# Shaping a minibinder for a DUF596 protein

Target, a DUF596 domain-containing protein from Betaproteobacteria: MKIDHIEDILRCSFGLWISGLFSAISGWNSGITFQEQREAFFGLLEQLLNEGKIKFCPPNEFWREGYDVWDADADTILEYLRSRWPIGASSEKDVSLTNYFYDMPAILWVAPDGTLHGS

Starting binder, an 82-residue minibinder: MEYELVKKMKKRGKRYVKSPASLFSLGKAVYEDIKKNDEFAGLSEEEIDELIKDVVEDVAKANGLDDNIDELLDEIMDFLKN

Structure prediction before any mutation:
Amino acid sequence: MKIDHIEDILRCSFGLWISGLFSAISGWNSGITFQEQREAFFGLLEQLLNEGKIKFCPPNEFWREGYDVWDADADTILEYLRSRWPIGASSEKDVSLTNYFYDMPAILWVAPDGTLHGS
Amino acid sequence: MEYELVKKMKKRGKRYVKSPASLFSLGKAVYEDIKKNDEFAGLSEEEIDELIKDVVEDVAKANGLDDNIDELLDEIMDFLKN
């Protein structure tokens, strides 16, 4: 992972939708290419999953009280997200990328007291 | 009729938005995605505002978060414009 300002990126993204995390990477690292941004994004997700700072809801979850947590290891979650990345996306303005972020399971942010914050 | 992206916004919101604070996050996400997506480039600011309110209100009603929805919508729109 070759990005700077990780603490600022995480602070700006906490409690927001996963697309906000993706956008924050480029917002704090001017000049980063889209490919570098994507690589950094998945690297950061892996780090955060391994550290217990984020979780995900399961795929295809319907609404219910509270948040279900996807009981899978980080590699399974990341493979699911990577395998569905839109092949032709080349910028943050691509509608295929916007649709991807709306279709993927929700990120759940873990607060210091252990509470989950979904968005 | 209705934009495909707006349908996705409503579907995702109905699935995951569980609090008034999450409605603000939804409003912010919808606004940002409409502004950056060329599909909506022909819309006036008023038409964009109407889309945001439509999504937020639809999700709020579906999820039982619509107490004082008119006041909440005003607060969300003020947040987005400042």

The binder's first two helices lie against target W17, a helical stretch including T98, Y102 and D103, and loops around W63 and A106. All structures and outcomes here are computed, so experiments might show otherwise.

## 1. R12V

Binder R12, in helix 1, touches target W17, Y102 and A106 and hydrogen-bonds to the Y102 and M104 backbone. Is R12V a predicted upgrade over the starting design?

Result: No, it's a sideways move and is dropped. Valine loses the hydrogen bonds but still meets target W17 and Y102, which may suffice here.

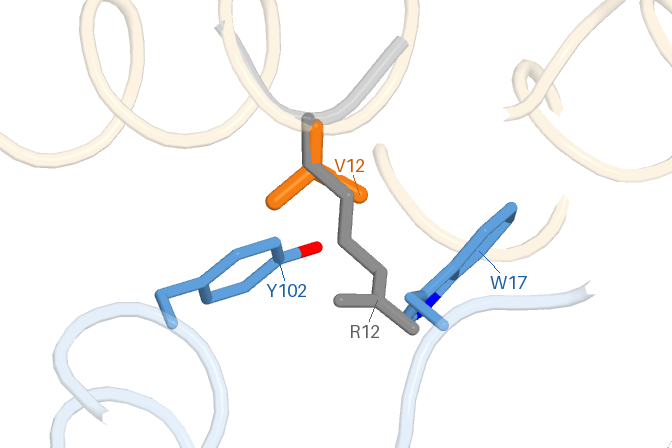
R12V beside target W17 and Y102, with the old side chain gray, the new orange and target residues blue. Each close-up shows one of several predicted models, with close polar atoms joined by dashes; the description keeps to bonds found in a majority of the models.

## 2. R12I/Y16W

Near R12, binder Y16 rests on target C57, P105 and A106. Does R12I/Y16W improve predicted binding?

Result: No, it makes it worse. No reliable pose emerges, leaving the cause open.

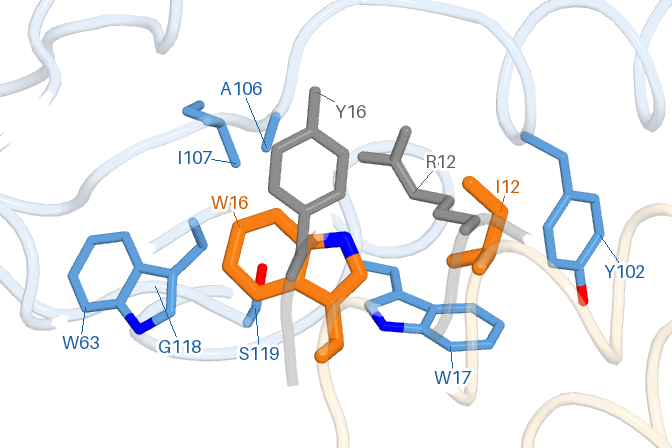
R12I/Y16W with target W17, Y102 and A106.

## 3. V30A/N63S

Binder V30, in helix 2, grazes target Y102, while N63, in helix 3, touches target W63. With V30A/N63S, would predicted binding strengthen?

Result: No, it stays about the same, and neither change is kept. Alanine still grazes target Y102 and serine finds no steady partner, suggesting both original contacts are peripheral.

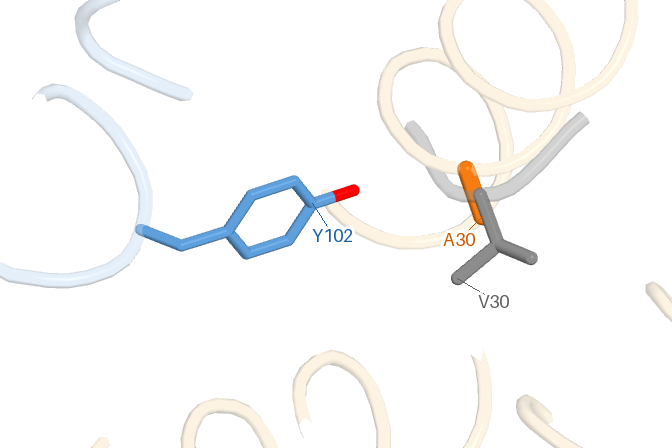
V30A near target Y102.

## 4. R15E/K18S

Binder R15, in helix 1, hydrogen-bonds to the target's E61 backbone. The binder's loop residue K18 lies against target W63, G66 and Y67, bonding to the R64 and G66 backbone. Does R15E/K18S compromise predicted recognition?

Result: Yes, it suffers, and the pose is uncertain. Removing two positive hydrogen-bond donors may loosen the hold on this target loop.

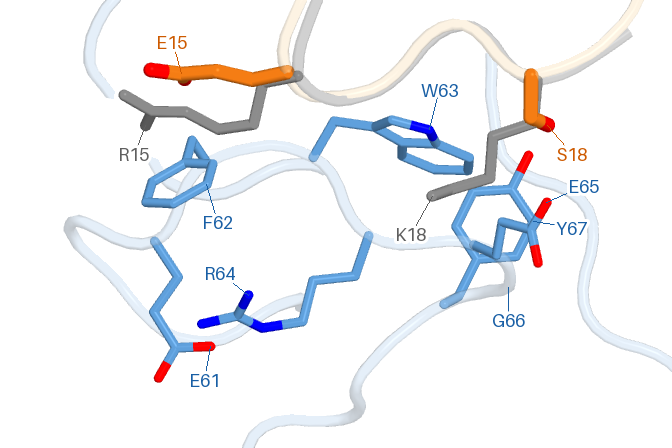
R15E/K18S along the target's E61 to Y67 loop.

## 5. M9I/K18I

Binder M9, in helix 1, leans on target Y102, and K18 holds the target's W63 loop. Is M9I/K18I a predicted upgrade over the running best?

Result: No, it's a downgrade, without a dependable pose. Isoleucine is branched and cannot bond like lysine, but either change could be responsible.

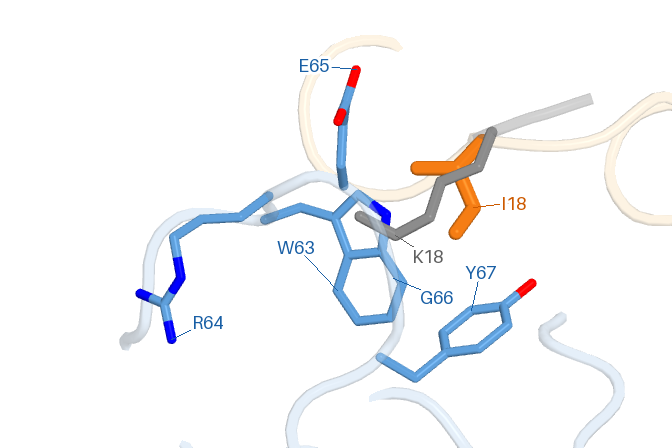
K18I with target W63, R64, G66 and Y67.

## 6. A29Y/N63T

Binder A29, in helix 2, sits against target W17, and N63 against target W63. Does A29Y/N63T improve predicted binding?

Result: Yes, greatly, and this becomes the running best. Tyrosine both contacts target W17 and hydrogen-bonds to its backbone, while threonine has no steady partner. The tyrosine is the likelier contributor, though this pair cannot establish that.

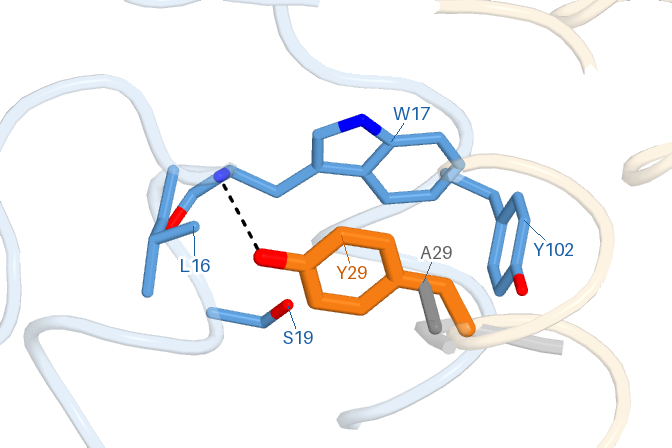
A29Y with target L16, W17, S19 and Y102.

## 7. Y16L

Binder Y16 now touches target C57 and A106 and hydrogen-bonds to the A106 backbone. With Y16L, would predicted binding strengthen?

Result: No, it weakens sharply. Leucine meets target W17, A106 and G118, and its backbone bonds to Y67, but the C57 contact and A106 bond vanish. The new contacts apparently cannot replace tyrosine's ring and hydroxyl.

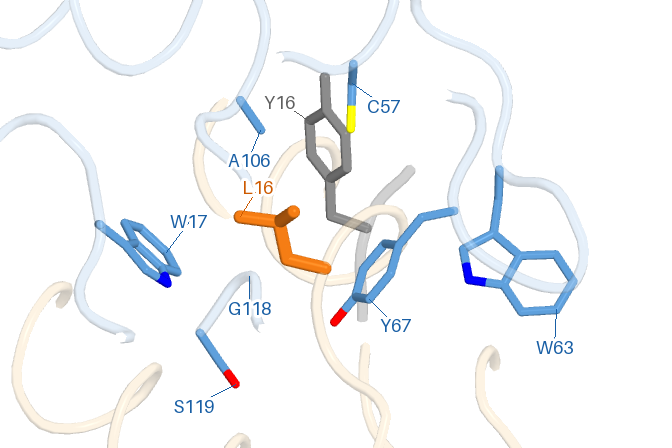
Y16L among target W17, C57, Y67 and A106.

## 8. M9S/R12K

Binder M9 touches target Y102, while R12 meets W17 and Y102 and bonds to the M104 backbone. Does M9S/R12K compromise predicted recognition?

Result: Yes, severely, with no trustworthy pose. Serine offers less nonpolar surface and lysine fewer hydrogen-bonding options, so either might matter.

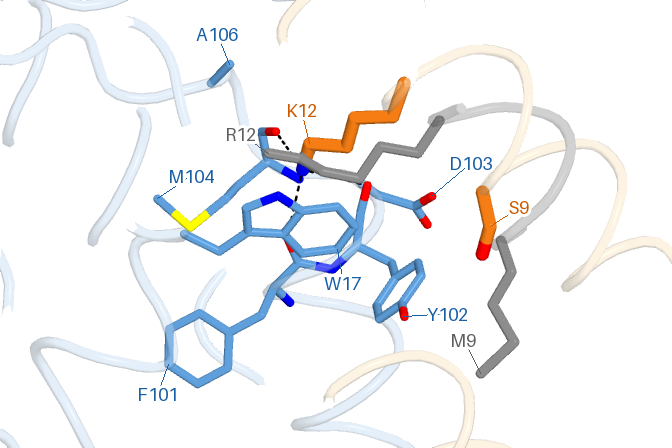
M9S/R12K with target W17, Y102 and M104.

## 9. N37L

Binder N37, in the loop after helix 2, touches target V95 and hydrogen-bonds to its backbone and to T98. Is N37L a predicted upgrade?

Result: Yes, and it is carried forward. Leucine nestles against target K93, V95 and T98. Their side-chain carbons probably reward nonpolar contact more than they did asparagine's hydrogen bonds.

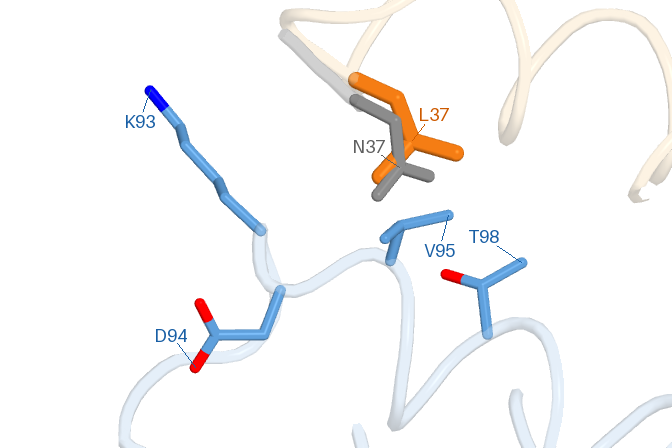
N37L with target K93, V95 and T98.

## 10. L5I/D33E

Binder L5, in helix 1, touches target T98, N99 and Y102. Binder D33, in helix 2, meets target T98 and hydrogen-bonds to Y102. Does L5I/D33E improve predicted binding?

Result: No, it makes it much worse, and the pose is unresolved. Both changes preserve chemical character, so shape or reach may be the problem.

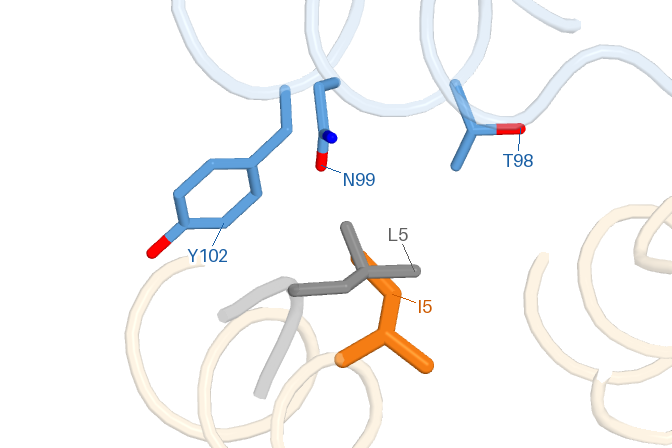
L5I with target T98, N99 and Y102.

## 11. Y29W/L37W

Binder Y29 holds target W17, and L37 covers target K93, V95 and T98. With Y29W/L37W, would predicted binding strengthen?

Result: No, it falls steeply, leaving no credible pose. Tryptophan lacks tyrosine's hydroxyl and may be too bulky at either site.

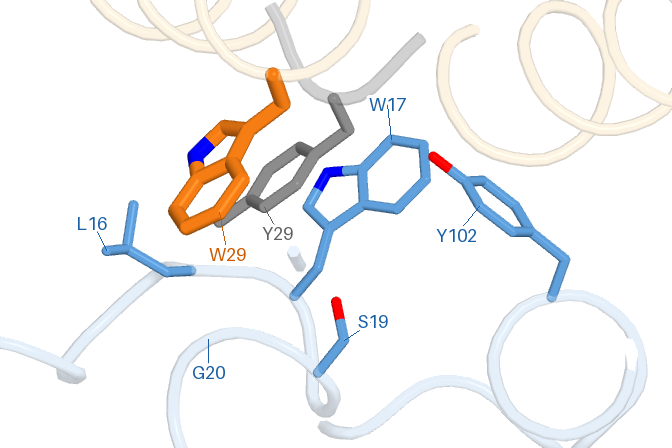
Y29W with target L16, W17 and Y102.

## 12. K8E/K36E

Binder K8, in helix 1, touches target N99 and forms a salt bridge with D103. Binder K36, in helix 2, bonds to the target's E92 backbone. Does K8E/K36E compromise predicted recognition?

Result: Yes, badly. Binder E8 puts negative charge beside target D103, and E36 only brushes target K93. Repulsion replacing attraction is a plausible cause, though both changes may contribute.

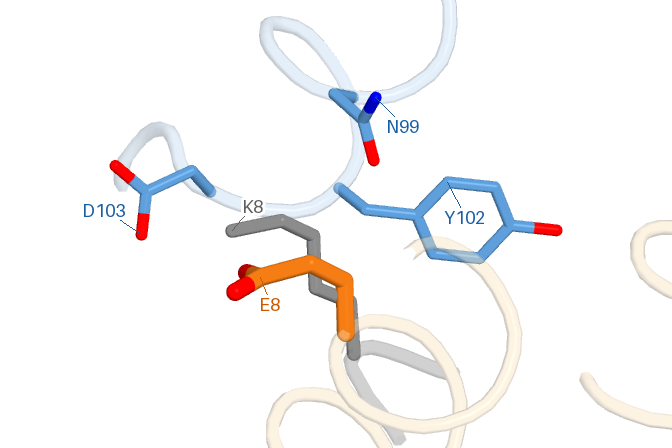
K8E with target N99, Y102 and D103.

## 13. K8R/P20K

Binder K8 pairs with target D103, while P20, in helix 2, has no regular target contact. Is K8R/P20K a predicted upgrade?

Result: Yes, and both changes join the running best. Arginine keeps the salt bridge and lysine makes no steady contact. Binder R12 gains a bond to the target's M104 backbone, while K36 loses its bond to E92. These contacts don't reveal which change helps.

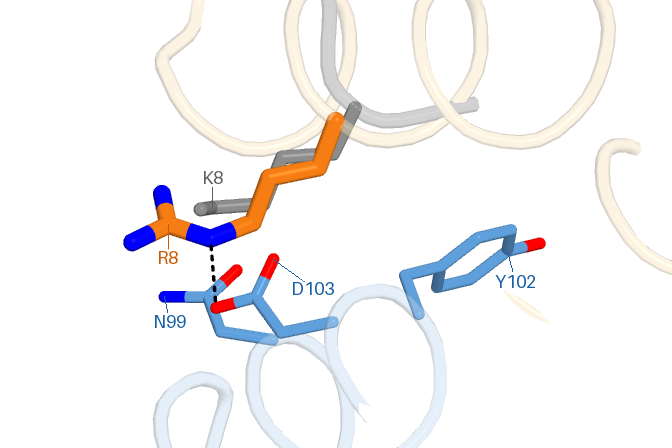
K8R with target N99, Y102 and D103.

## 14. D33E/K36F

Binder D33 touches target T98 and bonds to Y102, while K36 now just skims target E92, K93 and T98. Does D33E/K36F improve predicted binding?

Result: No, it makes it far worse, and the binder shifts. Glutamate loses target Y102, while phenylalanine settles against E92 and K93. Both D33E variants fare poorly, hinting that aspartate's shorter reach matters, though neither tests it alone.

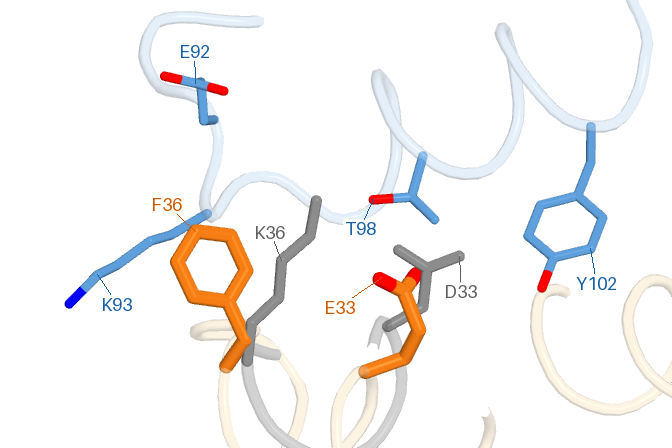
D33E/K36F with target E92, K93, T98 and Y102.

## 15. L37K

Binder L37 rests on target K93, V95 and T98. With L37K, would predicted binding strengthen?

Result: No, it weakens greatly, and no convincing pose remains. A positive charge probably suits neither target V95 nor neighboring K93, consistent with leucine's advantage over asparagine.

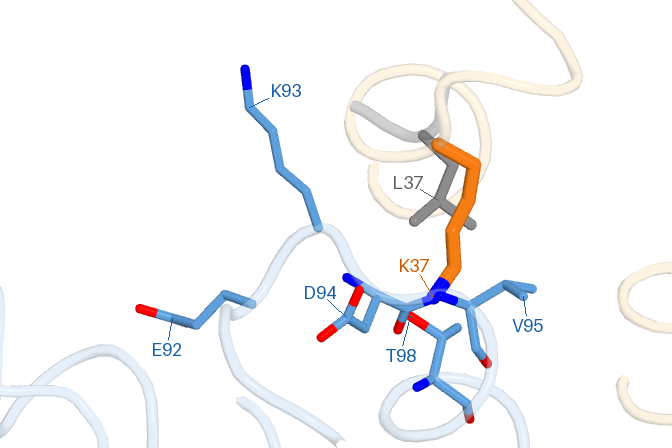
L37K, laid onto the earlier pose, with target K93, V95 and T98.

## 16. R8Q/R12A

Binder R8 pairs with target D103. Binder R12 touches target W17 and Y102 and bonds to the F101, Y102 and M104 backbone. Does R8Q/R12A compromise predicted recognition?

Result: Yes, heavily. Glutamine only grazes its neighbors, and alanine retains contact with target W17 and Y102 without hydrogen bonds. Losing either arginine's polar links could explain the decline.

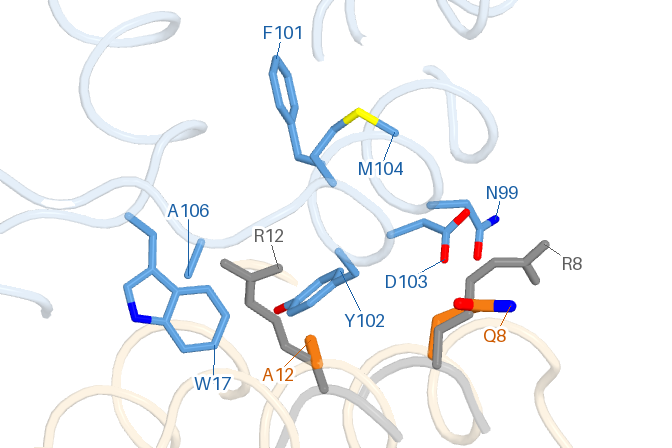
R8Q/R12A with target W17, Y102, D103 and M104.

## 17. R12V

Binder R12 still bonds to the target's F101, Y102 and M104 backbone. Is R12V, on this background, a predicted upgrade?

Result: No, it's a large downgrade. Valine keeps target W17 and Y102 but loses the bonds, and binder R15 lets go of target N60 and W63. Since the same change was neutral in the starting design, arginine's value seems to depend on the surrounding interface.

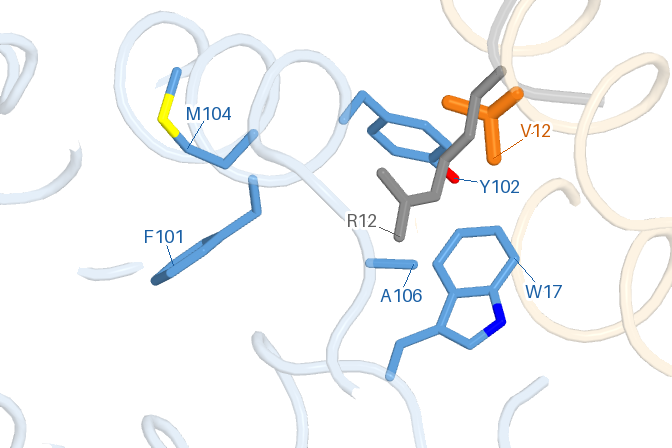
R12V with target W17, F101, Y102 and M104.

## 18. Y29A

Binder Y29 lies against target W17 and hydrogen-bonds to its backbone. Does Y29A improve predicted binding?

Result: No, it makes it much worse. Alanine still touches target W17 but cannot make the bond. This lone reversal supports tyrosine as the main source of the gain from A29Y/N63T.

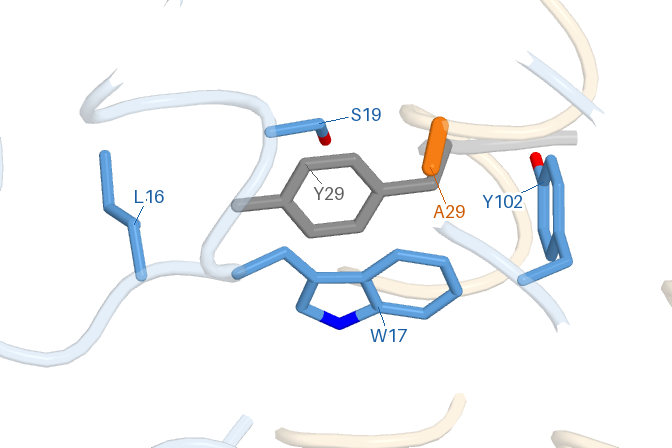
Y29A with target L16, W17, S19 and Y102.

## What this target wants

The best design overall is variant 13, carrying K8R/P20K/A29Y/N37L/N63T. It has a confidently modelled interface and is predicted to bind far better than the start.

Final binder: MEYELVKRMKKRGKRYVKSKASLFSLGKYVYEDIKKLDEFAGLSEEEIDELIKDVVEDVAKATGLDDNIDELLDEIMDFLKN

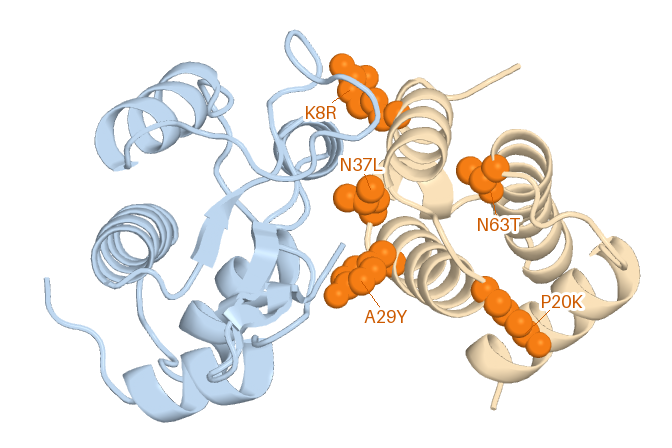
The final complex, with the target pale blue, the binder pale orange and changed side chains as orange spheres.

The predictions favor a binder that surrounds target W17 and Y102 while hydrogen-bonding to nearby backbone. Single changes give the firmest support, favoring tyrosine at binder position 29 for target W17, tyrosine at 16 for C57 and A106, arginine at 12 for the F101 to M104 backbone, and nonpolar leucine at 37 for the V95 patch.

Paired changes suggest, less firmly, a positive residue at binder position 8 facing target D103 and a short aspartate at 33 bonding to Y102. Binder L5, M9 and L26 supply nonpolar contact, and R15 holds the target loop around N60.

The predictions disfavor shrinking either tyrosine, removing R12 from the finished interface, or placing lysine at 37. Negative charge facing target D103 and tryptophans at binder positions 29 and 37 also look best avoided.